Notes on a minibinder against a bacterial cupin

A tryptophan held out on a loop is the most distinctive feature of this site on a bacterial cupin, a member of a large family of barrel-shaped proteins. Beside it lie a phenylalanine, a second tryptophan, two histidines and an aspartate, so the surface offers both greasy and polar footholds. The binder is a three-helix protein of 84 residues. All structures here are modelled, and each effect comes from comparing a prediction model's interface scores, not from measurement; whether any design really binds is unknown.

Target sequence: MNYEPINLADKFSKFSEHWSPKIIAQMNEYQFKLVKFQGEFVWHNHSDTDEVFIVIHGEMTIHFKDGDAIIKDGEMFIIPKGMEHKTSAQHECQAMLVEIAKTINTGDIVGEKTAIDGIWI
Starting binder, the first template: DPFIEELLRQIEDFMAQLEEQRREKLEKVGAGNPEGVAAVMETSKAKVRYYMNMQLAKLLRYLEDENSPDGGKKKKALAAALAQ

The predicted pose of the binder on its target:
């Protein structure tokens, strides 16, 4: 049993790419991912799963067709499944993403992570 | 198949939006700034990977539902193929 807590600042220091979520932990079928981003994504939805954003540093906006959610440092928001949305940040935002693991149970058959499983850090 | 048709429509819409966004950013950067152009292109590629992983996950969940009791085998085979 490893009793070392996961240090979020340390994990964020391991990558600089934007829009490229990195997996840091999994609990049951939920993955905890870190992401950095600045600018705007595009309109999309998750028709079958909810998604959580937790802002660790900075500020982000989640745009919905009928309103906006502004999420500041230390705040979180749950995007309900089926809601079309677009994320944006004026300055680099560092956030944690919590969502259902995609196909984790089949992703490492050959010992390498697949595009489906994502990148662990 | 209506699910597949909608999935393809969503991908097409995403790509159209991303292309317009990329065009606008490249106009601001200007052709004489190769580092800025490279950064816009790298960001655009990252957004494609992010979105396509979402769509792939949705497809795999759909296939599992459509083929239960065999859905697990098809899901594993697809994941293994994509690992290649």
């Amino acid at each position: 049993m490893n009793y070392e807590p996961i240090n979020l600042a340390d994990k964020f220091s391991k990558f600089s790419e934007h829009w490229s979520p990195k997996i840091i932990a999994q609990m049951n079928e939920y993955q905890f991912k870190l992401v950095k981003f600045q600018g705007e994504f595009v309109w999309h939805n998750h028709s079958d799963t909810d998604e959580v954003f937790i802002v660790i540093h900075g500020e982000m906006t989640i745009h919905f067709k009928d309103g906006d959610a502004i999420i500041k440092d230390g705040e979180m928001f749950i995007i309900p499944k089926g809601m079309e949305h677009k994320t944006s940040a004026q300055h680099e935002c560092q956030a944690m993403l919590v969502e259902i693991a995609k196909t984790i149970n089949t992703g490492d058959i050959v010992g390498e992570k697949t595009a489906i499983d994502g990148i662990w850090i | 198949d209506p699910f597949i048709e909608e999935l393809l429509r969503q991908i097409e819409d995403f790509m159209a939006q991303l292309e317009e966004q990329r065009r606008e950013k490249l106009e601001k950067v200007g052709a004489g700034n190769p580092e800025g152009v490279a950064a816009v292109m790298e960001t655009s590629k990252a957004k494609v990977r992010y979105y396509m992983n979402m769509q792939l996950a949705k497809l795999l969940r759909y296939l599992e539902d459509e083929n239960s009791p065999d859905g697990g085998k098809k899901k594993k085979a697809l994941a293994a193929a994509l690992a290649q």

The distinctive tryptophan is the target's Trp19. In the starting model, binder residues Ala46, Lys47 and Tyr50 on the middle helix pack against it. Phe14, Gln17 and Gln21 on the first helix cover the target's Phe41 to Trp43 stretch, while Arg61, further along the middle helix, pairs with the target's Asp48. Each step applies its mutations to the template, the best design so far, and only a predicted improvement replaces it.

The first step combines p.Lys47Arg, p.Leu60Ile and p.Arg61Leu. Lys47 packs on the target's Trp19 and Phe41 and its side chain hydrogen-bonds to the backbone of Glu40; Leu60 packs on Ile116, and Arg61 forms a salt bridge with Asp48. Predicted binding is strongly reduced. The model finds no reliable placement, so new contacts cannot be read. Losing the charge at 61 may contribute, but the three changes are not separated.

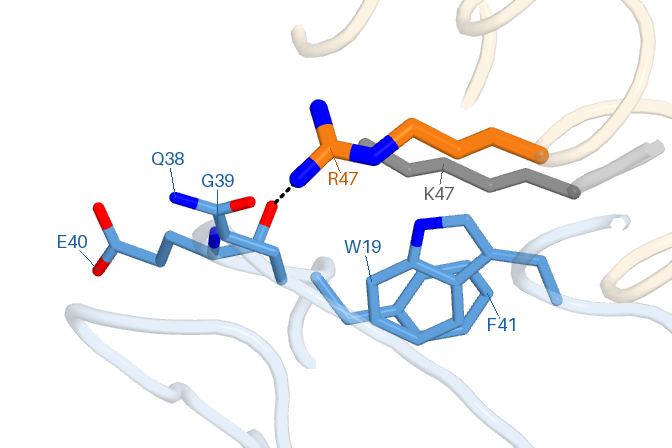
Close-up of p.Lys47Arg, with the old side chain gray, the new one orange, and the target's Trp19, Gln38, Gly39, Glu40 and Phe41 blue. These views use one predicted model apiece and draw its polar contacts as dashes; some don't hold up in repeat predictions, and the text doesn't count them.

Next come p.Arg23Asn, p.Lys47Pro and p.Lys58Leu. Arg23 has no steady target contact, Lys47 holds the contacts just described, and Lys58 only grazes the target's Ser47 and Asp48. The combination is predicted to be very harmful, again without a trustworthy pose. Proline fits poorly inside a helix, which may be part of the reason.

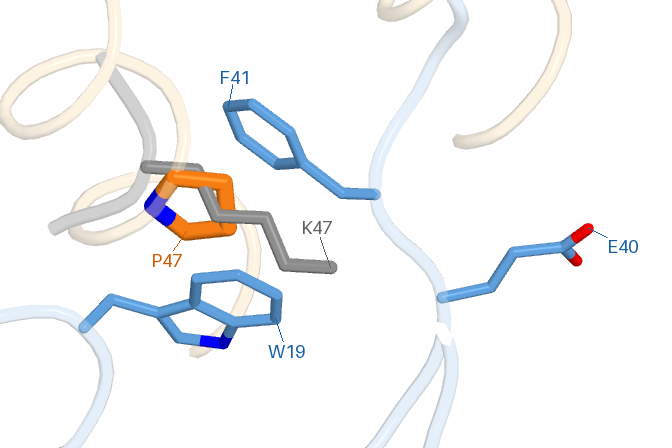
Close-up of p.Lys47Pro near the target's Trp19, Glu40 and Phe41.

The third step tries p.Phe14Arg, p.Gln21Met and p.Leu56Phe. Phe14 packs on the target's Phe41 and Val42, the side chain of Gln21 hydrogen-bonds to the backbone of Glu40 and Phe41, and Leu56 packs on Ile116. Predicted binding is essentially unchanged. Arg14 now packs on the target's Trp43, bonds to its backbone and pairs with Glu84; Met21 touches only lightly, Phe56 stays on Ile116, and binder Gln17 loses Trp43. Gains and losses plausibly offset each other.

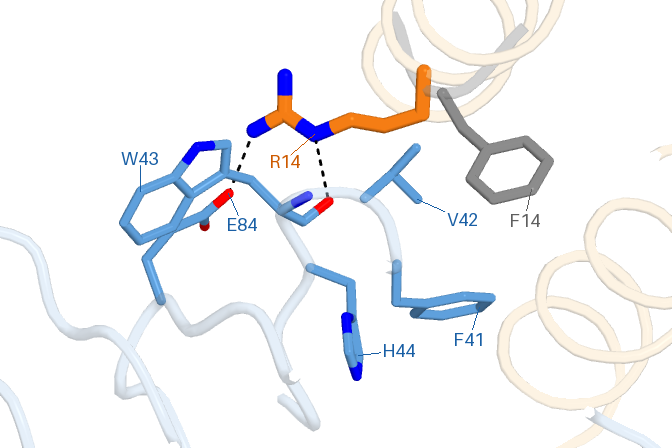
Close-up of p.Phe14Arg with the target's Phe41, Val42, Trp43, His44 and Glu84.

p.Met54Ile and p.Lys76Phe follow, on the same template. Met54 packs on the target's Phe41, His44 and His46; Lys76, on the third helix, brushes Ile109. The pair is predicted to be harmless. Ile54 makes only light contact with His44, His46 and Lys102, and Phe76 has no steady partner. The contacts thin out without a matching penalty, and they do not explain why.

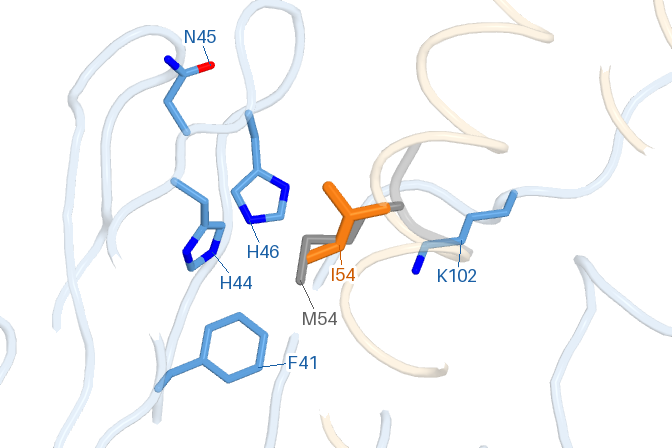
Close-up of p.Met54Ile with the target's Phe41, His44, Asn45, His46 and Lys102.

Another set is p.Phe14Val, p.Gln21His and p.Lys47Phe, which alters the packing of Phe14 and the backbone hydrogen bonds of Gln21 and Lys47. Predicted binding is reduced, and the placement is too uncertain to interpret. Phenylalanine at 47 cannot supply the lysine's side-chain hydrogen bond, a possible cost, though the other two mutations may matter as much.

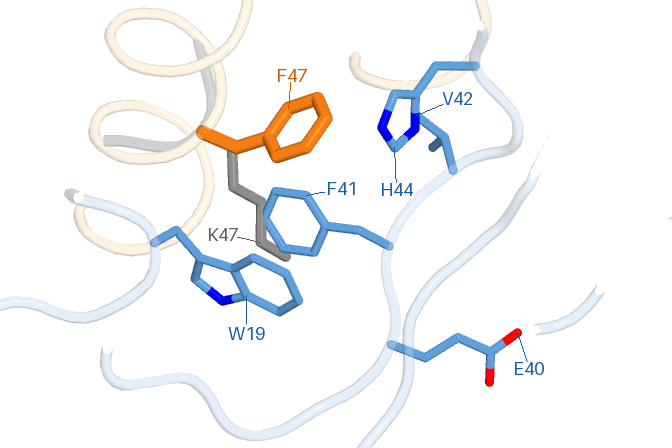
Close-up of p.Lys47Phe with the target's Trp19, Glu40, Phe41, Val42 and His44.

The sixth step joins p.Leu18Tyr, p.Lys76Met and p.Ala79Asp. All three old residues are peripheral: Leu18 skims the target's Val42, Lys76 skims Ile109, and Ala79 skims Ile116. Together the mutations are predicted to be harmful. Tyr18 still only skims Val42, while Met76 and Asp79 have no steady contact. A charged aspartate may suit the greasy neighborhood of Ile116 poorly, but that remains a guess within a triple change.

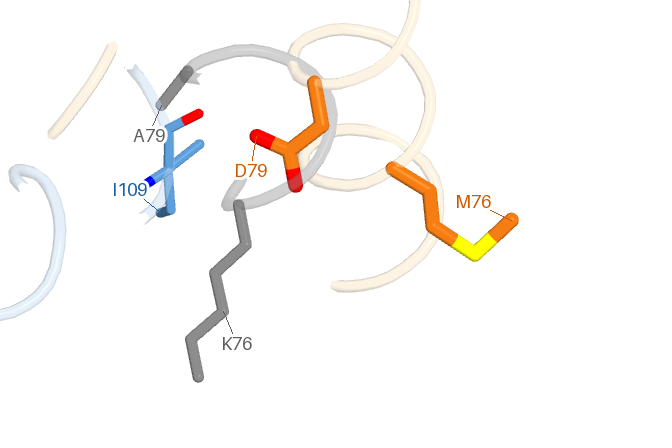
Close-up of p.Lys76Met and p.Ala79Asp near the target's Ile109, with the old binder laid onto the new pose.

Now p.Tyr50Arg is paired with p.Ala57Leu. Tyr50 packs on the target's Trp19, Pro21 and Phe41, and Ala57 on Lys102. Predicted binding falls, and the model no longer commits to a pose. Arginine gives up the tyrosine's aromatic ring in an aromatic pocket, a likely but unisolated cause.

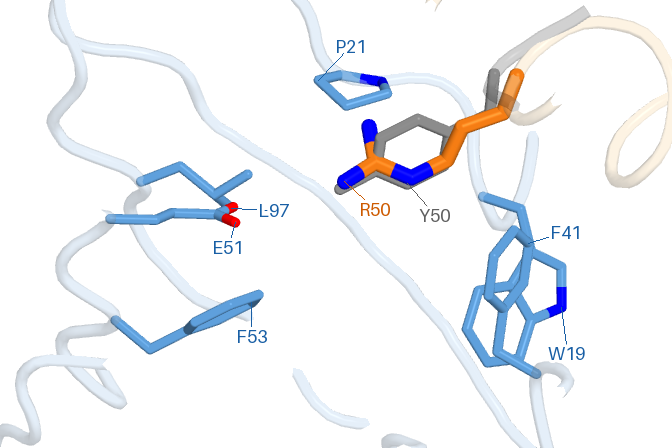
Close-up of p.Tyr50Arg with the target's Trp19, Pro21, Phe41, Glu51, Phe53 and Leu97.

With p.Lys58Val and p.Arg61Gly, the step removes two positive charges: Lys58 touches the target's Ser47 and Asp48 lightly, and Arg61 holds the salt bridge to Asp48. The result is predicted to be neutral. Val58 still grazes the same two residues, and Gly61 reaches nothing. The binder also shifts, bringing its Asn53 onto the target's Asp117, which may compensate for the lost salt bridge.

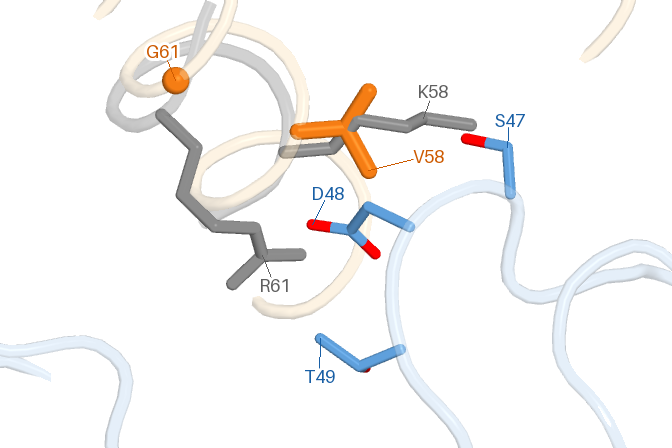
Close-up of p.Lys58Val and p.Arg61Gly with the target's Ser47, Asp48 and Thr49.

At the ninth step, Lys58 changes again, as p.Lys58Glu, alongside p.Ala79Leu; Ala79 still only skims the target's Ile116. Predicted binding is improved, and both mutations enter the template. Glu58 hydrogen-bonds to Ser47 and packs on Ser47 and Asp48, despite sitting near the like charge of Asp48. Leu79 packs on Ile109. The polar bond and the larger greasy side chain both look favorable, but their shares are unknown.

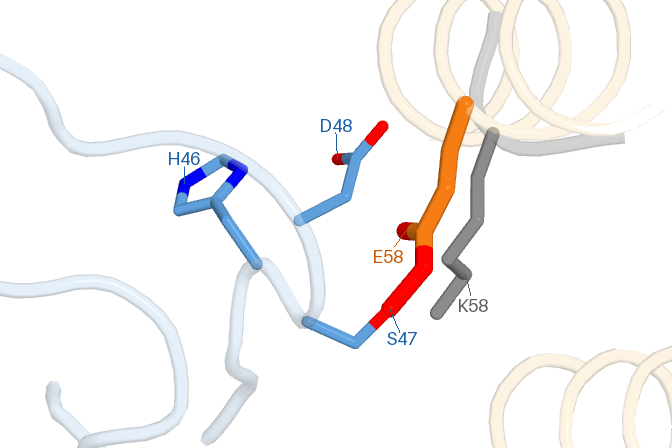
Close-up of p.Lys58Glu with the target's His46, Ser47 and Asp48.

On this new template come p.Glu42Lys, p.Gln55Lys and p.Ala57Gly. Glu42 has no steady target contact, Gln55 grazes Asn45, and Ala57 packs on Lys102. The trio is predicted to be helpful and is kept. Lys55 hydrogen-bonds through its side chain to the backbone of Asn45, Gly57 touches Lys102 lightly, and Lys42 remains without a partner. Binder Leu56 and Leu60 now pack on Lys102, and Glu58 adds a bond to the backbone of Ser47; the smaller glycine may allow closer packing.

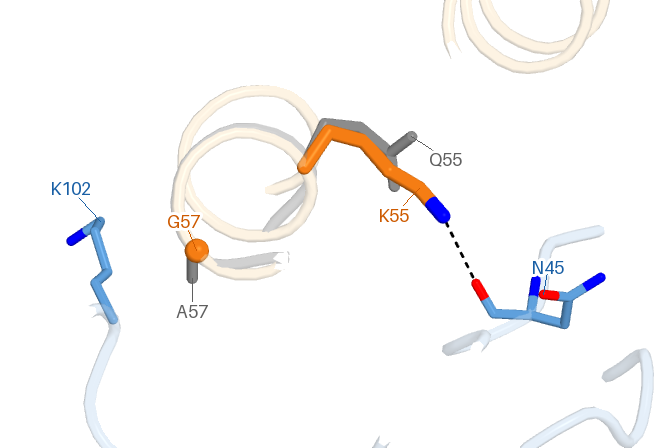
Close-up of p.Gln55Lys and p.Ala57Gly with the target's Asn45 and Lys102.

The following step applies p.Leu18Ile, p.Lys55Tyr and p.Leu82Asn. Leu18 skims the target's Val42, Lys55 has its new bond to Asn45, and Leu82 packs on Ile116. Predicted binding drops sharply. Ile18 packs on Val42, but Tyr55 only grazes His44 and Asn82 reaches nothing steady; Phe14 and Gln21 also lose contacts. Polar asparagine replaces a greasy contact at Ile116, one plausible cost among several.

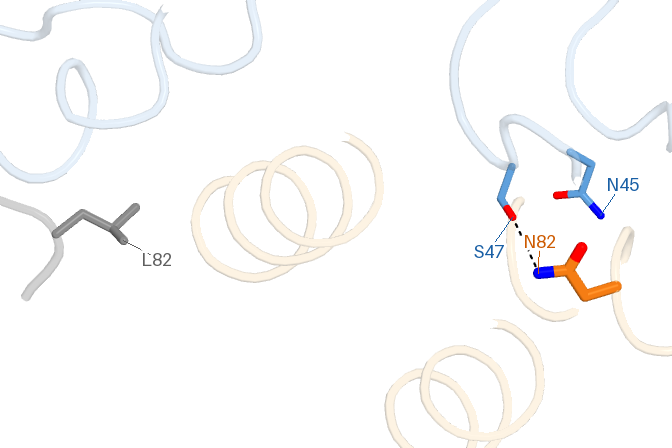
Close-up of p.Leu82Asn near the target's Asn45 and Ser47, with the old binder laid onto the new pose.

p.Leu8Glu, p.Lys25Glu and p.Ser68Val make up the twelfth step. None of the three old residues has a steady contact with the target. Even so, predicted binding improves, and all three mutations join the template. The new residues do not touch the target steadily either, so the contacts offer no explanation.

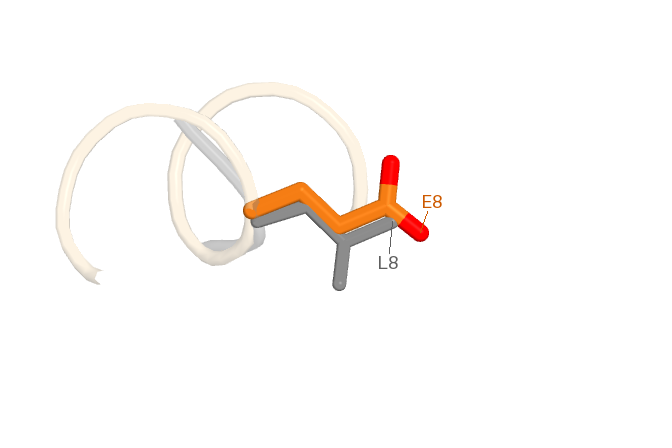
Close-up of p.Leu8Glu, with no target residue near enough to be drawn.

Then p.Lys55Gln and p.Gly57Ala restore two starting residues, and p.Glu58Arg brings in a new one. Lys55 bonds to the backbone of the target's Asn45, Gly57 grazes Lys102, and Glu58 bonds to Ser47 and its backbone. The set is predicted to be harmful. Gln55 loses its partner, Ala57 packs on Lys102, and Arg58 keeps only the bond to Ser47. Fewer polar bonds may account for part of the loss, even though the like charge near Asp48 is gone.

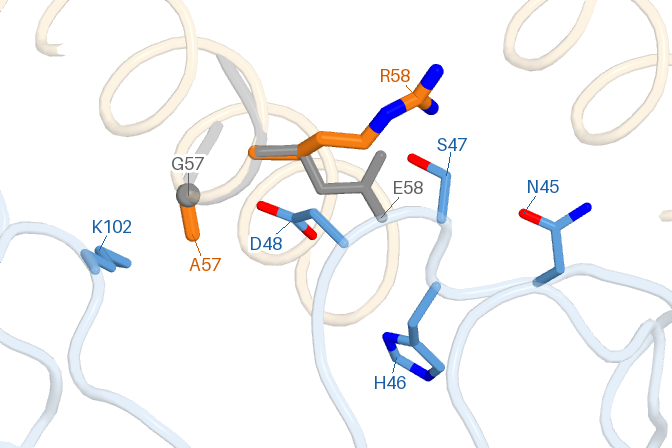
Close-up of p.Glu58Arg and p.Gly57Ala with the target's Asn45, His46, Ser47, Asp48 and Lys102.

p.Asp13Phe, p.Tyr50Phe and p.Lys75Asn are tested together. Asp13 grazes the target's Trp43, Tyr50 packs on Trp19, Pro21 and Phe41, and Lys75 hydrogen-bonds to Thr103 and to the backbone of Asn105. Predicted binding is reduced. Phe13 packs on Trp43 and Phe50 keeps the tyrosine's packing while adding Leu97, but Asn75 reaches nothing steady. The shorter side chain at 75 is a reasonable suspect, not a proven one.

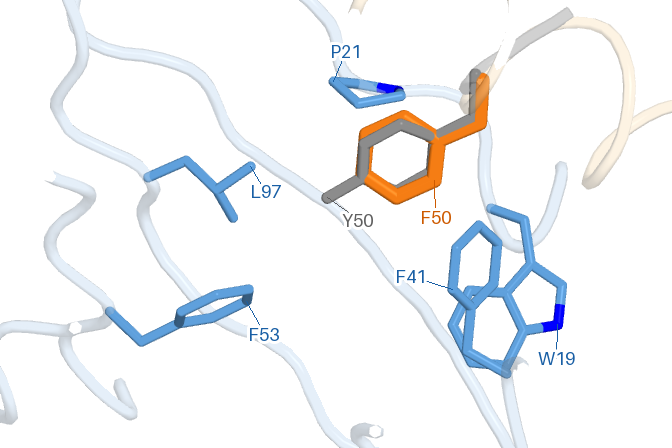
Close-up of p.Tyr50Phe with the target's Trp19, Pro21, Phe41, Phe53 and Leu97.

Another combination is p.Lys55Arg, p.Leu56Phe and p.Arg61Gln. Lys55 bonds to the backbone of Asn45 and Leu56 packs on Lys102; Arg61 pairs with Asp48, packs on Ile100 and bonds to the backbone of Ala101. The prediction is much worse. Arg55, Phe56 and Gln61 each manage only light contacts, with Asn45 and Ser47, Ile104, and Thr103 respectively. Neutral glutamine cannot form the salt bridge, which may add to the loss.

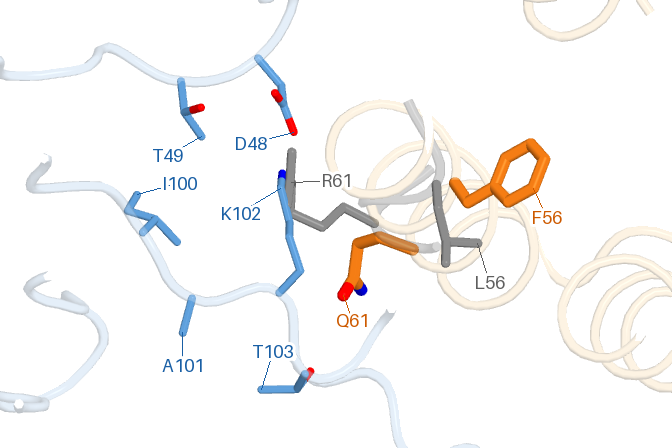
Close-up of p.Arg61Gln and p.Leu56Phe with the target's Asp48, Thr49, Ile100, Ala101, Lys102 and Thr103.

p.Lys47Pro returns, now with p.Glu64Asp and p.Leu78Val. Lys47 still packs on Trp19 and Phe41 and bonds to the backbone of Glu40, Glu64 bonds to and packs on the target's Thr103, and Leu78 has no steady contact. This is predicted to be very harmful. Pro47 keeps the packing but loses the hydrogen bond, Asp64 keeps its bond but not its packing, and Val78 touches nothing steadily. Proline's poor fit in a helix is again a likely contributor.

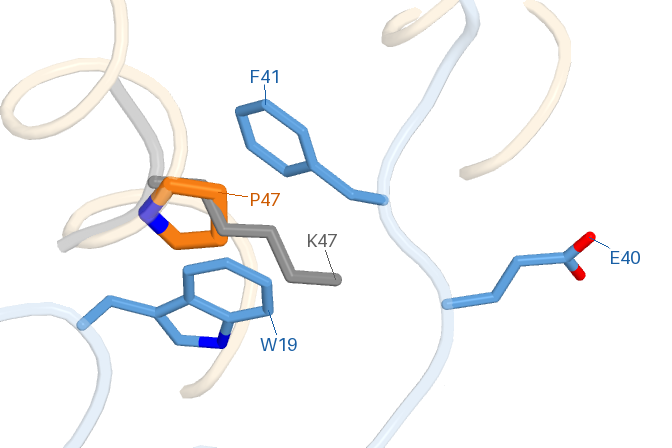
Close-up of p.Lys47Pro, on the later template, with the target's Trp19, Glu40 and Phe41.

The next mutations are p.Arg49Lys, p.Glu58Val and p.Leu82Ala. Arg49 has no steady target contact, Glu58 bonds to Ser47 and its backbone, and Leu82 now grazes Ala115 and Ile116. Predicted binding is severely reduced. Val58 packs on Asp48 but cannot hydrogen-bond through its side chain, Ala82 loses its light contacts, and Lys49 gains none. The earlier Lys58 had no such bond to lose, which may be why valine was tolerated there before.

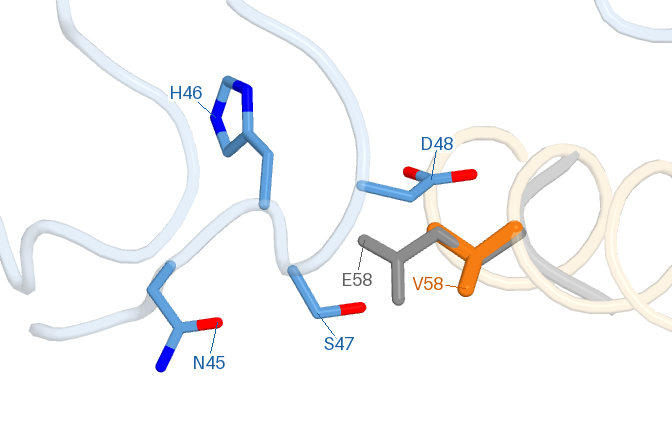
Close-up of p.Glu58Val with the target's Asn45, His46, Ser47 and Asp48.

Last are p.Ala46Tyr, p.Glu64His and p.Leu82Met. Ala46 packs on Trp19, Glu64 bonds to and packs on Thr103, and Leu82 grazes Ala115 and Ile116. Predicted binding is again strongly reduced. Tyr46 packs on the target's Glu17, Trp19 and Ser20, yet His64 and Met82 have no steady contact. Added bulk at 46 does not make up for what the set loses elsewhere.

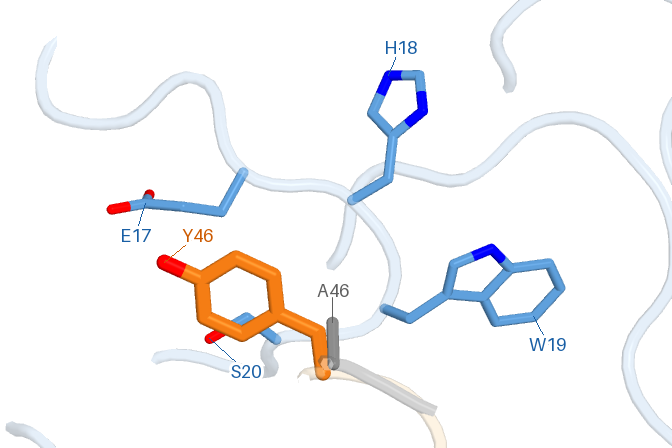
Close-up of p.Ala46Tyr with the target's Glu17, His18, Trp19 and Ser20.

The template from the twelfth step therefore remains the best design. It carries p.Leu8Glu, p.Lys25Glu, p.Glu42Lys, p.Gln55Lys, p.Ala57Gly, p.Lys58Glu, p.Ser68Val and p.Ala79Leu, and its predicted binding is far better than the start's.

Final binder: DPFIEELERQIEDFMAQLEEQRREELEKVGAGNPEGVAAVMKTSKAKVRYYMNMKLGELLRYLEDENVPDGGKKKKALLAALAQ

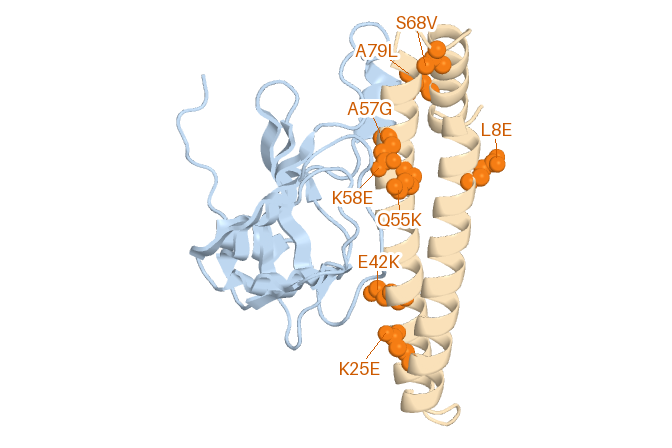
The whole final complex, with the target pale blue, the binder pale orange, and the side chains that differ from the start shown as orange spheres.

What does this target want from a binder? Around Trp19 and Phe41, the predictions favor an aromatic residue at 50, a small one at 46, and a lysine at 47 that can also bond to the backbone of Glu40. Every replacement tried at 47 belongs to a losing set, and proline there is best avoided. Phe14 and Gln21 make good contacts with the Glu40 to Val42 stretch, but one double replacement there, made alongside p.Leu56Phe, costs nothing, so neither looks strictly essential.

Along the target's polar loops, the favored pattern is lysine at 55 for the backbone of Asn45, glutamate at 58 for Ser47, and glutamate at 64 with lysine at 75 for Thr103. Arginine at 61 suits Asp48, although glycine was tolerated once when the pose shifted. Near Ile109 and Ile116, leucine at 79 looks useful and aspartate a poor choice; keeping leucine at 82 is prudent, since all three replacements fall in strongly weakened sets. Most of these mutations were tested in company, so these are leanings, not proofs. The gain from residues far from the target is also a reminder that contacts alone do not explain every prediction.